The target is a DinB-like domain-containing protein from Chloroflexota.

Target sequence: MKATPAEIEKYLEMLEETPRQIEVATKRVDEARLQYHADRKSWSVNDILAHLRSCADLWTHSIYAMLAEDDPEIPDIDERKWTRAARYSELPFAESFQAYVVQRRNLLRVLNALPFGSWERSASILGRRHTVFSQVRRMAKHEAEHINQIAELLK

Starting binder sequence: VSQEDFFQAFDFAHEVKDLADENEDKISDEDKKLIKELLDKYQEAYDLYLSSDDDDDDDEEKELEELLKEVRKLYKKAIKKLRKIAQ

Folding the sequences together gives this model.
Amino acid sequence: MKATPAEIEKYLEMLEETPRQIEVATKRVDEARLQYHADRKSWSVNDILAHLRSCADLWTHSIYAMLAEDDPEIPDIDERKWTRAARYSELPFAESFQAYVVQRRNLLRVLNALPFGSWERSASILGRRHTVFSQVRRMAKHEAEHINQIAELLK
Amino acid sequence: VSQEDFFQAFDFAHEVKDLADENEDKISDEDKKLIKELLDKYQEAYDLYLSSDDDDDDDEEKELEELLKEVRKLYKKAIKKLRKIAQ
């Protein structure tokens, strides 16, 4: 799907809404509930946030790399291993969430200032071509799924 | 299984779902079954991917690889039909 101004606006709005929706869903929820696991293999709300942070680290890096370099080769990094290495799940939710919010603010500041042509800047990841637009689209859709997951866990 | 391989399947499933939702009244019962099969296979892959860690055995990784192959196969069939319908 090729970038259009309308789709760019849609996905930027989604990326802006993710932190707000998480805040609304979690603001009056105590830490024990945010840390709750049904079992060892199930994610808590805090684990979902850790996963979102890891994906945001990697995909924001990809986006900035496409803006900083011409057609870079970007390593494919397993975000599951990244989450374990960064140990995000060990943080209290409020601290982890503030880091997520601050990182997102800068990404949106950069993306909102981009000329339209910059959305087509590209990279290669495991031999597949990606653009700023395709990474933003993936990020927005992925985060929307996890917002729904958080809402379900907190019902 | 690489992150990029999984997230390619993610992109495929979302493209199909979006087109199907936009054109629901034009999709035959046979094609709805194809789309459901794709989305169900993607959901299996999603659940396995997110529950896996780097210490998982080779059988879980092989299962995930086969699920992603099936998603890609189903995608090629479904997207061709959906693009015709959406014209």

All structures and outcomes here are computed predictions, not measurements.

What does Gln3His+Phe10His do to the starting binder, our first reference? In its first helix, Gln3 hydrogen-bonds to target Glu79 and, through its backbone, Asp76, while Phe10 rests against target Arg138, Lys141 and His142.

The pair brings a predicted gain and becomes the reference. His3 hydrogen-bonds to both Trp59 and Glu79 of the target. His10 keeps the old ring's neighbours and adds a bond to the target His142 backbone. Histidine's mix of flat surface and polar nitrogens may suit both sites, though neither substitution is tested alone.

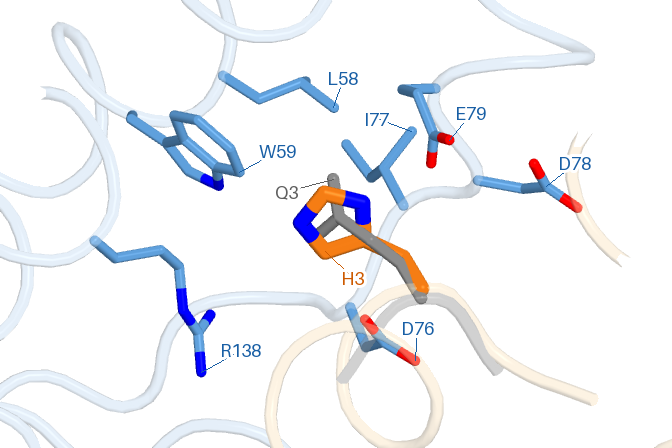
Gln3His near target Trp59, Ile77 and Glu79, with the old side chain gray, the new one orange and target residues blue. In every panel, a dashed line is a polar contact in that particular model; the text counts only contacts that most of the models share.

How does Leu50Asp+Ser51His fare in the second helix? Leu50 lies against target Trp43, and Ser51 has no consistent partner.

The predicted loss is large, and the binder cannot be placed reliably. Putting a charge where leucine covers an aromatic ring is a plausible cause, but this round cannot separate the substitutions.

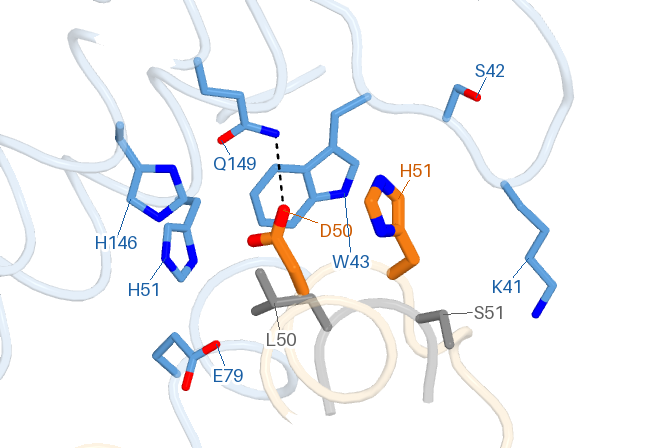
Leu50Asp+Ser51His with target Lys41, Trp43 and His51.

What if the pair is Tyr46Lys+Leu50Asp? Tyr46 only grazes target Glu145, His146 and Gln149, one helical turn from Leu50's contact with target Trp43.

This too is predicted to be strongly deleterious, with no dependable binding arrangement. Suspicion falls on the shared Leu50Asp.

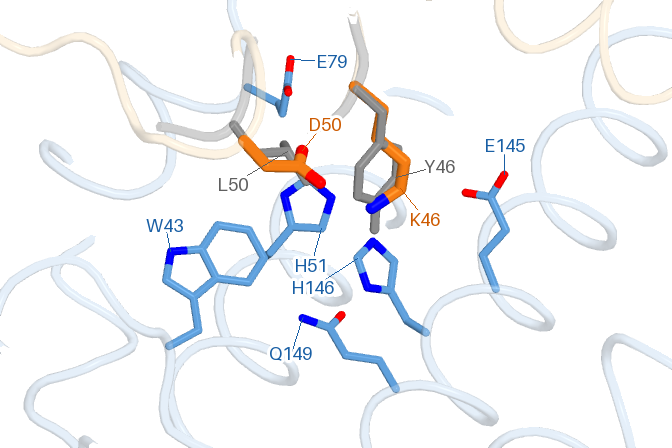
Tyr46Lys+Leu50Asp overlaid on the reference pose, near target Trp43 and Glu145.

What follows from Asp11Thr+Asp53Glu? Asp11 in the first helix forms a salt bridge with target Arg138, and loop residue Asp53 forms one with target Arg84.

A large predicted loss follows, leaving the interface uncertain. Threonine removes a negative charge while glutamate preserves one, so position 11 seems the likelier cause.

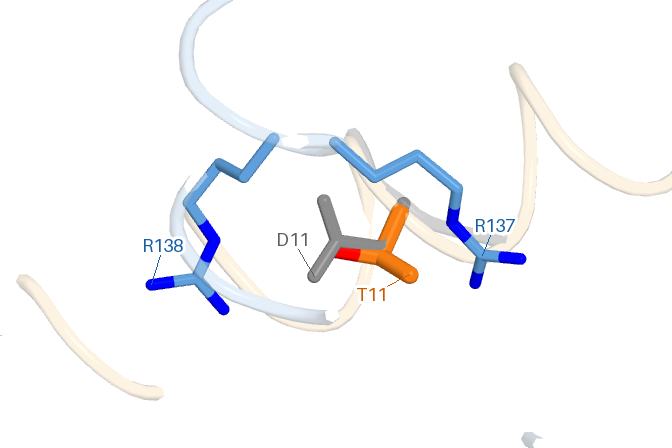
Asp11Thr overlaid on the reference pose, near target Arg137 and Arg138.

How does the binder respond to His3Glu+His10Trp? His3 links target Trp59 and Glu79, while His10 sits against target Arg138, Lys141 and His142.

The pair is predicted to be highly deleterious. Glu3 keeps the bond to Trp59 but loses Glu79 and approaches target Asp76, probably causing repulsion. Trp10 bonds to target Glu145 but gives up Arg138 and the bond to the His142 backbone.

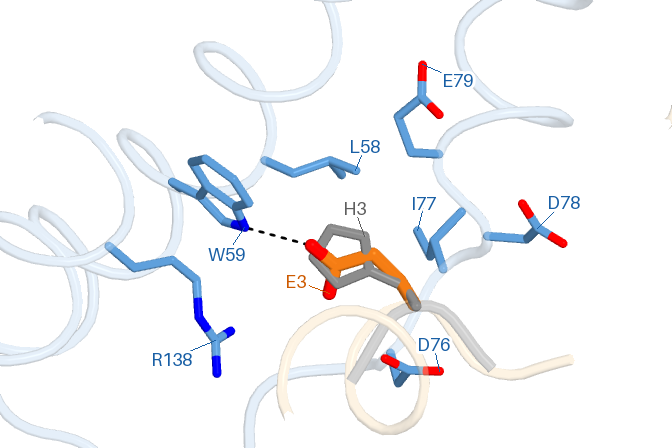
His3Glu among target Trp59, Asp76 and Glu79.

What about His3Arg+Phe7Trp? Both original residues touch target Trp59, with His3 also meeting Ile77 and Glu79, and Phe7 meeting Arg138 and His142.

The result is a large predicted loss. Arg3 forms a salt bridge with target Asp76, but leaves Trp59 and nears the positive Arg138. Trp7 retains the old contacts and bonds to Glu79, while binder Glu4 loses its salt bridge to target Arg128. The new bonds apparently cannot offset these disruptions.

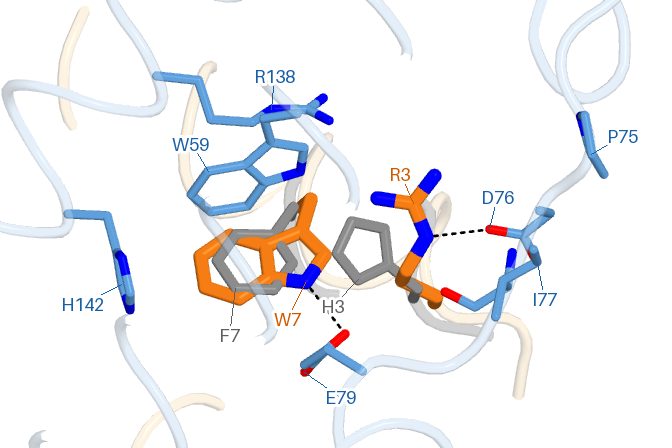
His3Arg+Phe7Trp with target Trp59, Asp76, Glu79 and Arg138.

Where does Asp11Pro+Tyr42Phe lead? Asp11 pairs with target Arg138, and Tyr42 in the second helix hydrogen-bonds to target Glu145.

It leads to a steep predicted loss, without a trustworthy model of the complex. Proline removes the charge and may distort the helix, while phenylalanine lacks the bonding hydroxyl. Either could matter.

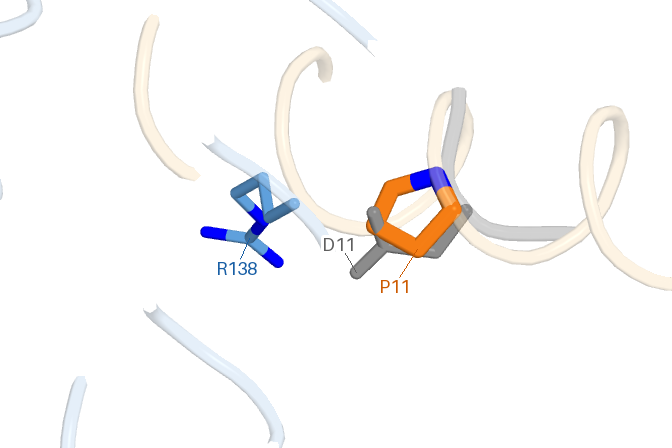
Asp11Pro overlaid on the reference pose, beside target Arg138.

What is the effect of Ser2Ala+Leu50Phe? Ser2, just before the first helix, hydrogen-bonds to target Asp76, and Leu50 contacts target Trp43.

The change is predicted to be neutral and is not kept. Ala2 loses the bond, though the binder's His3 backbone gains one to Asp76. Phe50 touches target Trp43 and His51, suggesting that another hydrophobic side chain can serve here.

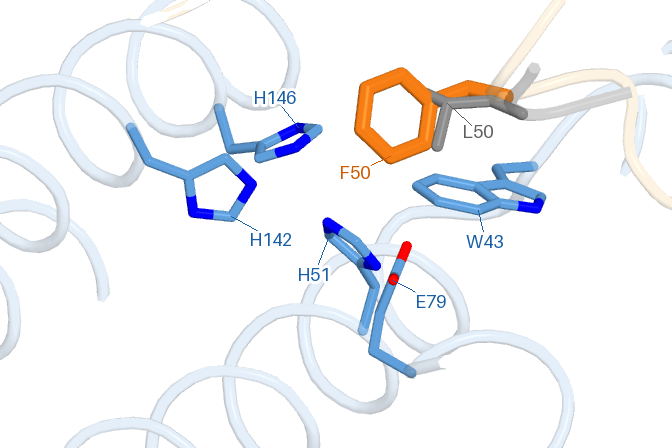
Leu50Phe beside target Trp43 and His51.

What happens with Ser2Tyr+Asp54Tyr? Both positions lie in loops, where Ser2 bonds to target Asp76 and Asp54 brushes target Arg84.

A large loss is predicted. Neither tyrosine finds a lasting partner, and binder His3 and His10 lose their bonds to target Glu79 and His142, respectively. Bulky rings at the edges may shift the central interface.

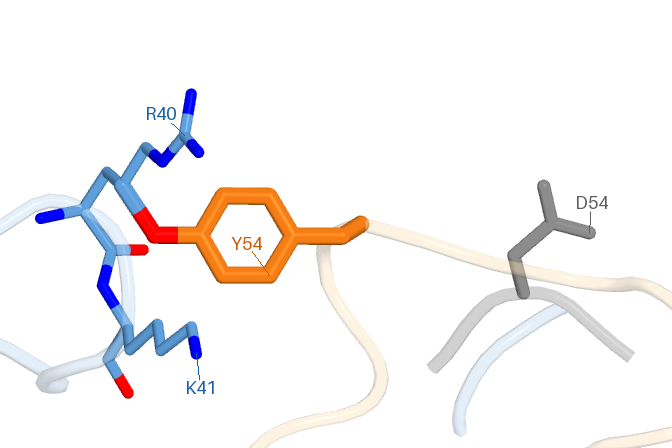
Asp54Tyr near target Arg40 and Lys41, with the reference binder overlaid on the new pose.

How does His3Tyr+Asp53Glu compare with the reference? His3 bonds to target Trp59 and Glu79, and Asp53 pairs with target Arg84.

It is predicted to be deleterious. Tyr3 reaches target Cys55 and Leu58 and still bonds to Trp59, but no longer to Glu79. Glu53 loses the salt bridge despite keeping its charge. Broader packing may be a poor exchange for these polar links.

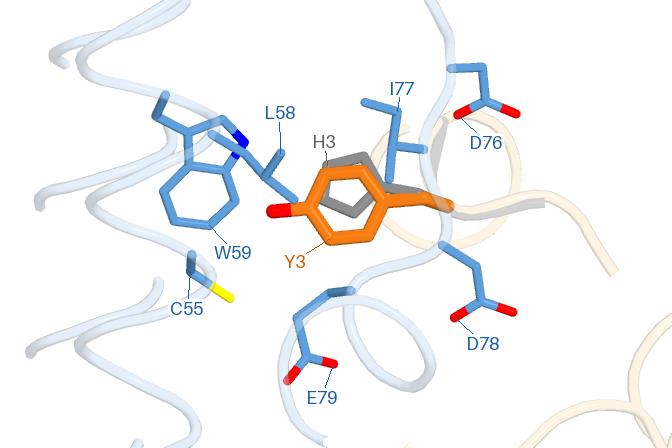
His3Tyr among target Cys55, Leu58, Trp59 and Glu79.

What comes of Asp11Glu+Tyr49Trp? Asp11 pairs with target Arg138. In the second helix, Tyr49 lies against target Glu79 and Arg80, bonding to the former and, through its backbone, the latter.

The predicted loss is large, and no reliable placement emerges. Both substitutions keep their broad chemical class but add size, so a tight fit at either site could explain it.

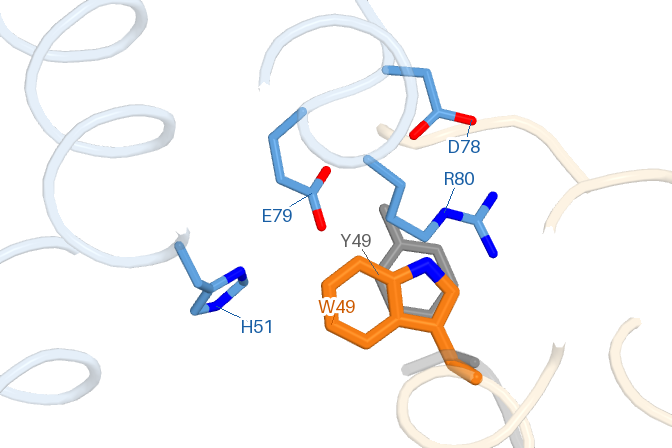
Tyr49Trp overlaid on the reference pose, near target Glu79 and Arg80.

How does Glu4Trp+Ser52Glu turn out? Glu4 in the first helix forms salt bridges with target Arg128 and Arg138, bonds to His130 and touches Ile125 and Leu126. The binder's loop residue Ser52 only skims target Arg80.

This pair is predicted to be strongly deleterious, and the binder's position on the target is unresolved. Tryptophan cannot reproduce glutamate's charge pairing, which is the likelier explanation.

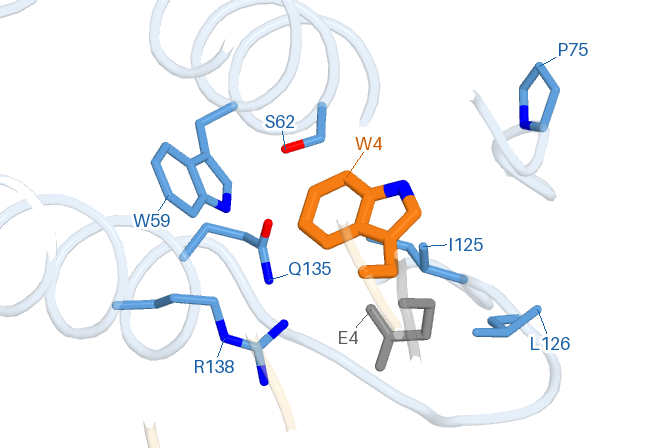
Glu4Trp with target Trp59, Ile125, Leu126 and Arg138.

What does Tyr46Lys+Ser51His do? Tyr46 makes only glancing contact with target Glu145, His146 and Gln149, and Ser51 has no regular contact.

A predicted gain makes this the new reference. Lys46 forms a salt bridge with Glu145, while binder His51 leans on target Trp43 and bonds to the target Lys41 backbone. Either or both may help by engaging an underused position. Each appears earlier alongside Leu50Asp, strengthening the inference that the aspartate drives those losses.

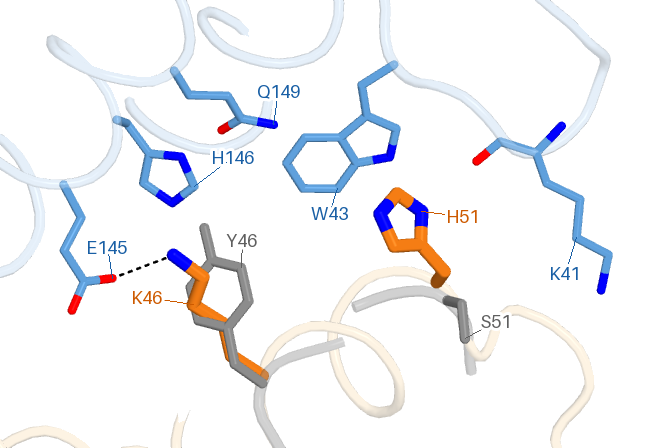
Tyr46Lys+Ser51His with target Lys41, Trp43 and Glu145.

How does this reference respond to Glu4Gly+His10Leu? Glu4 engages target Arg128, His130 and Arg138, and His10 contacts target Arg138, Lys141 and His142.

There is a predicted loss. Gly4 retains only a backbone bond to Arg128, Leu10 touches only His142, and binder His3 parts from target Trp59. Removing polar side chains probably loosens the first helix's modelled hold.

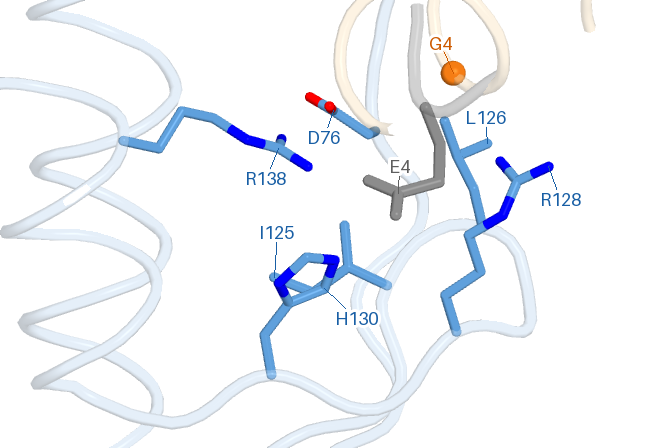
Glu4Gly near target Arg128, His130 and Arg138.

What results from Glu4Asp+His51Asp? Glu4 bridges target Arg128 and Arg138, while binder His51 meets target Lys41 and Trp43.

The pair is predicted to be severely deleterious, yielding no credible arrangement. Asp4 may be too short to reach its partners, and Asp51 replaces the ring beside Trp43 with a charge.

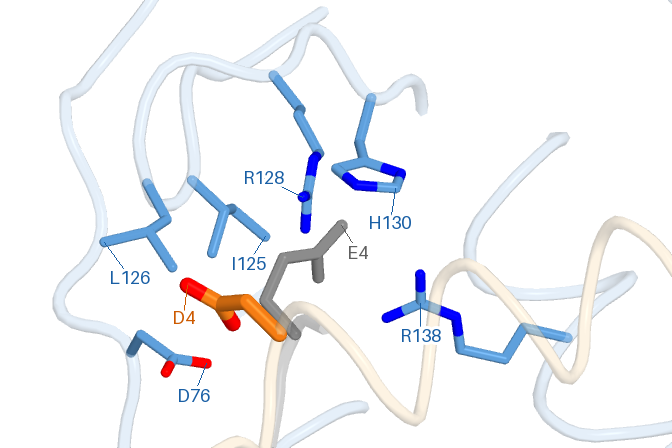
Glu4Asp overlaid on the reference pose, near target Arg128, His130 and Arg138.

What do two methionines, His3Met+Phe7Met, bring? His3 bonds to target Trp59 and Glu79, and Phe7 nestles among target Trp59, Arg138 and His142.

They bring a predicted loss. Met3 packs in much the same place without either hydrogen bond, and Met7 keeps phenylalanine's neighbours. The missing bonds, or flexible chains replacing rigid rings, could be responsible.

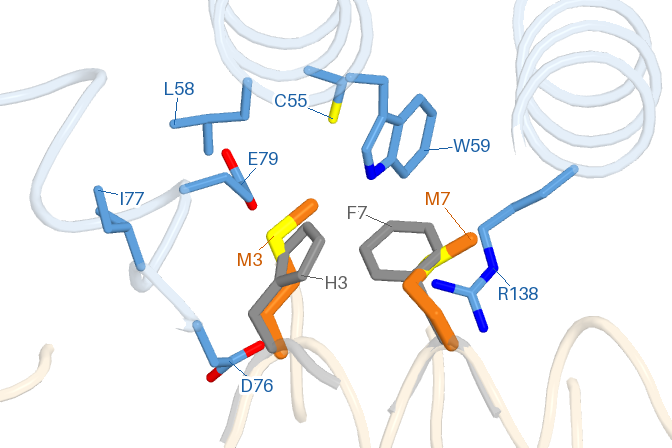
His3Met+Phe7Met among target Leu58, Trp59, Glu79 and Arg138.

How does Val1Ile+Tyr49Phe fare? The backbone of the terminal Val1 bonds to target Arg80, and Tyr49 bonds to target Glu79 and Arg80.

It is predicted to be deleterious. Ile1 makes only faint contact, and Phe49 rests on Arg80 without either bond. Binder His3 also loses its bond to Glu79, hinting that the tyrosine hydroxyl helps position this shared partner, although Val1Ile may contribute.

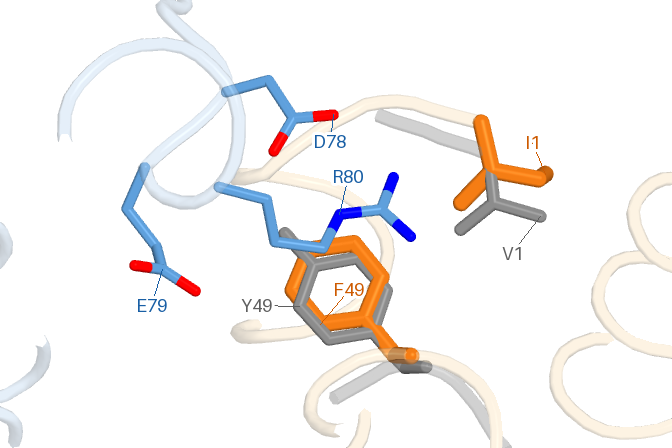
Val1Ile+Tyr49Phe beside target Asp78, Glu79 and Arg80.

What happens with Phe7Tyr+Leu50Asp? Phe7 sits among target Trp59, Arg138 and His142, while Leu50 covers target Trp43.

A large loss is predicted, and the binder's placement is too uncertain to assign new contacts. Every round containing Leu50Asp ends this way, so the aspartate is the likely cause, and the effect of Tyr7 remains unknown.

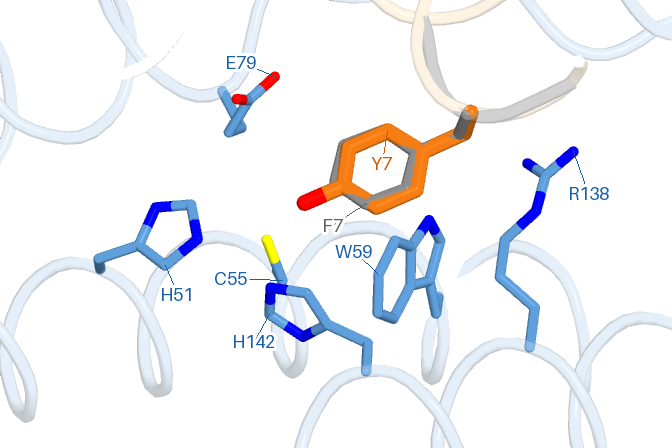
Phe7Tyr overlaid on the reference pose, near target Trp59, Arg138 and His142.

The best design overall carries Gln3His+Phe10His+Tyr46Lys+Ser51His. It shows a large predicted gain over the start, with a confidently modelled interface.

Final binder sequence: VSHEDFFQAHDFAHEVKDLADENEDKISDEDKKLIKELLDKYQEAKDLYLHSDDDDDDDEEKELEELLKEVRKLYKKAIKKLRKIAQ

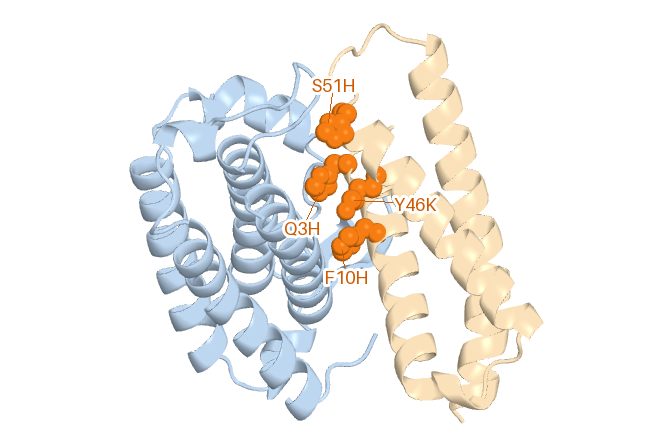
The whole final complex, with the target pale blue, the binder pale orange and side chains that differ from the start as orange spheres.

The predictions favor a first helix that offers acids to the target's basic patch: Glu4 for Arg128 and Arg138, and Asp11 for Arg138. Binder Asp5 and Asp18 add salt bridges, though neither is varied. Rings suit the positions nearby, with Phe7 against target Trp59 and His10 against target His142. At position 3, histidine is the only residue tried that hydrogen-bonds to both target Trp59 and Glu79.

On the second helix, they favor Tyr42 and a positive Lys46 facing target Glu145, a hydroxyl-bearing Tyr49 for target Glu79, and a hydrophobic residue at 50 beside binder His51 to cover target Trp43. They disfavor aspartate at 50 or 51, glutamate or arginine at 3, tyrosines at loop positions 2 and 54, and changes in the length or charge of the acids at 4 and 11. Since every round changes two residues, these preferences for individual positions remain inferences.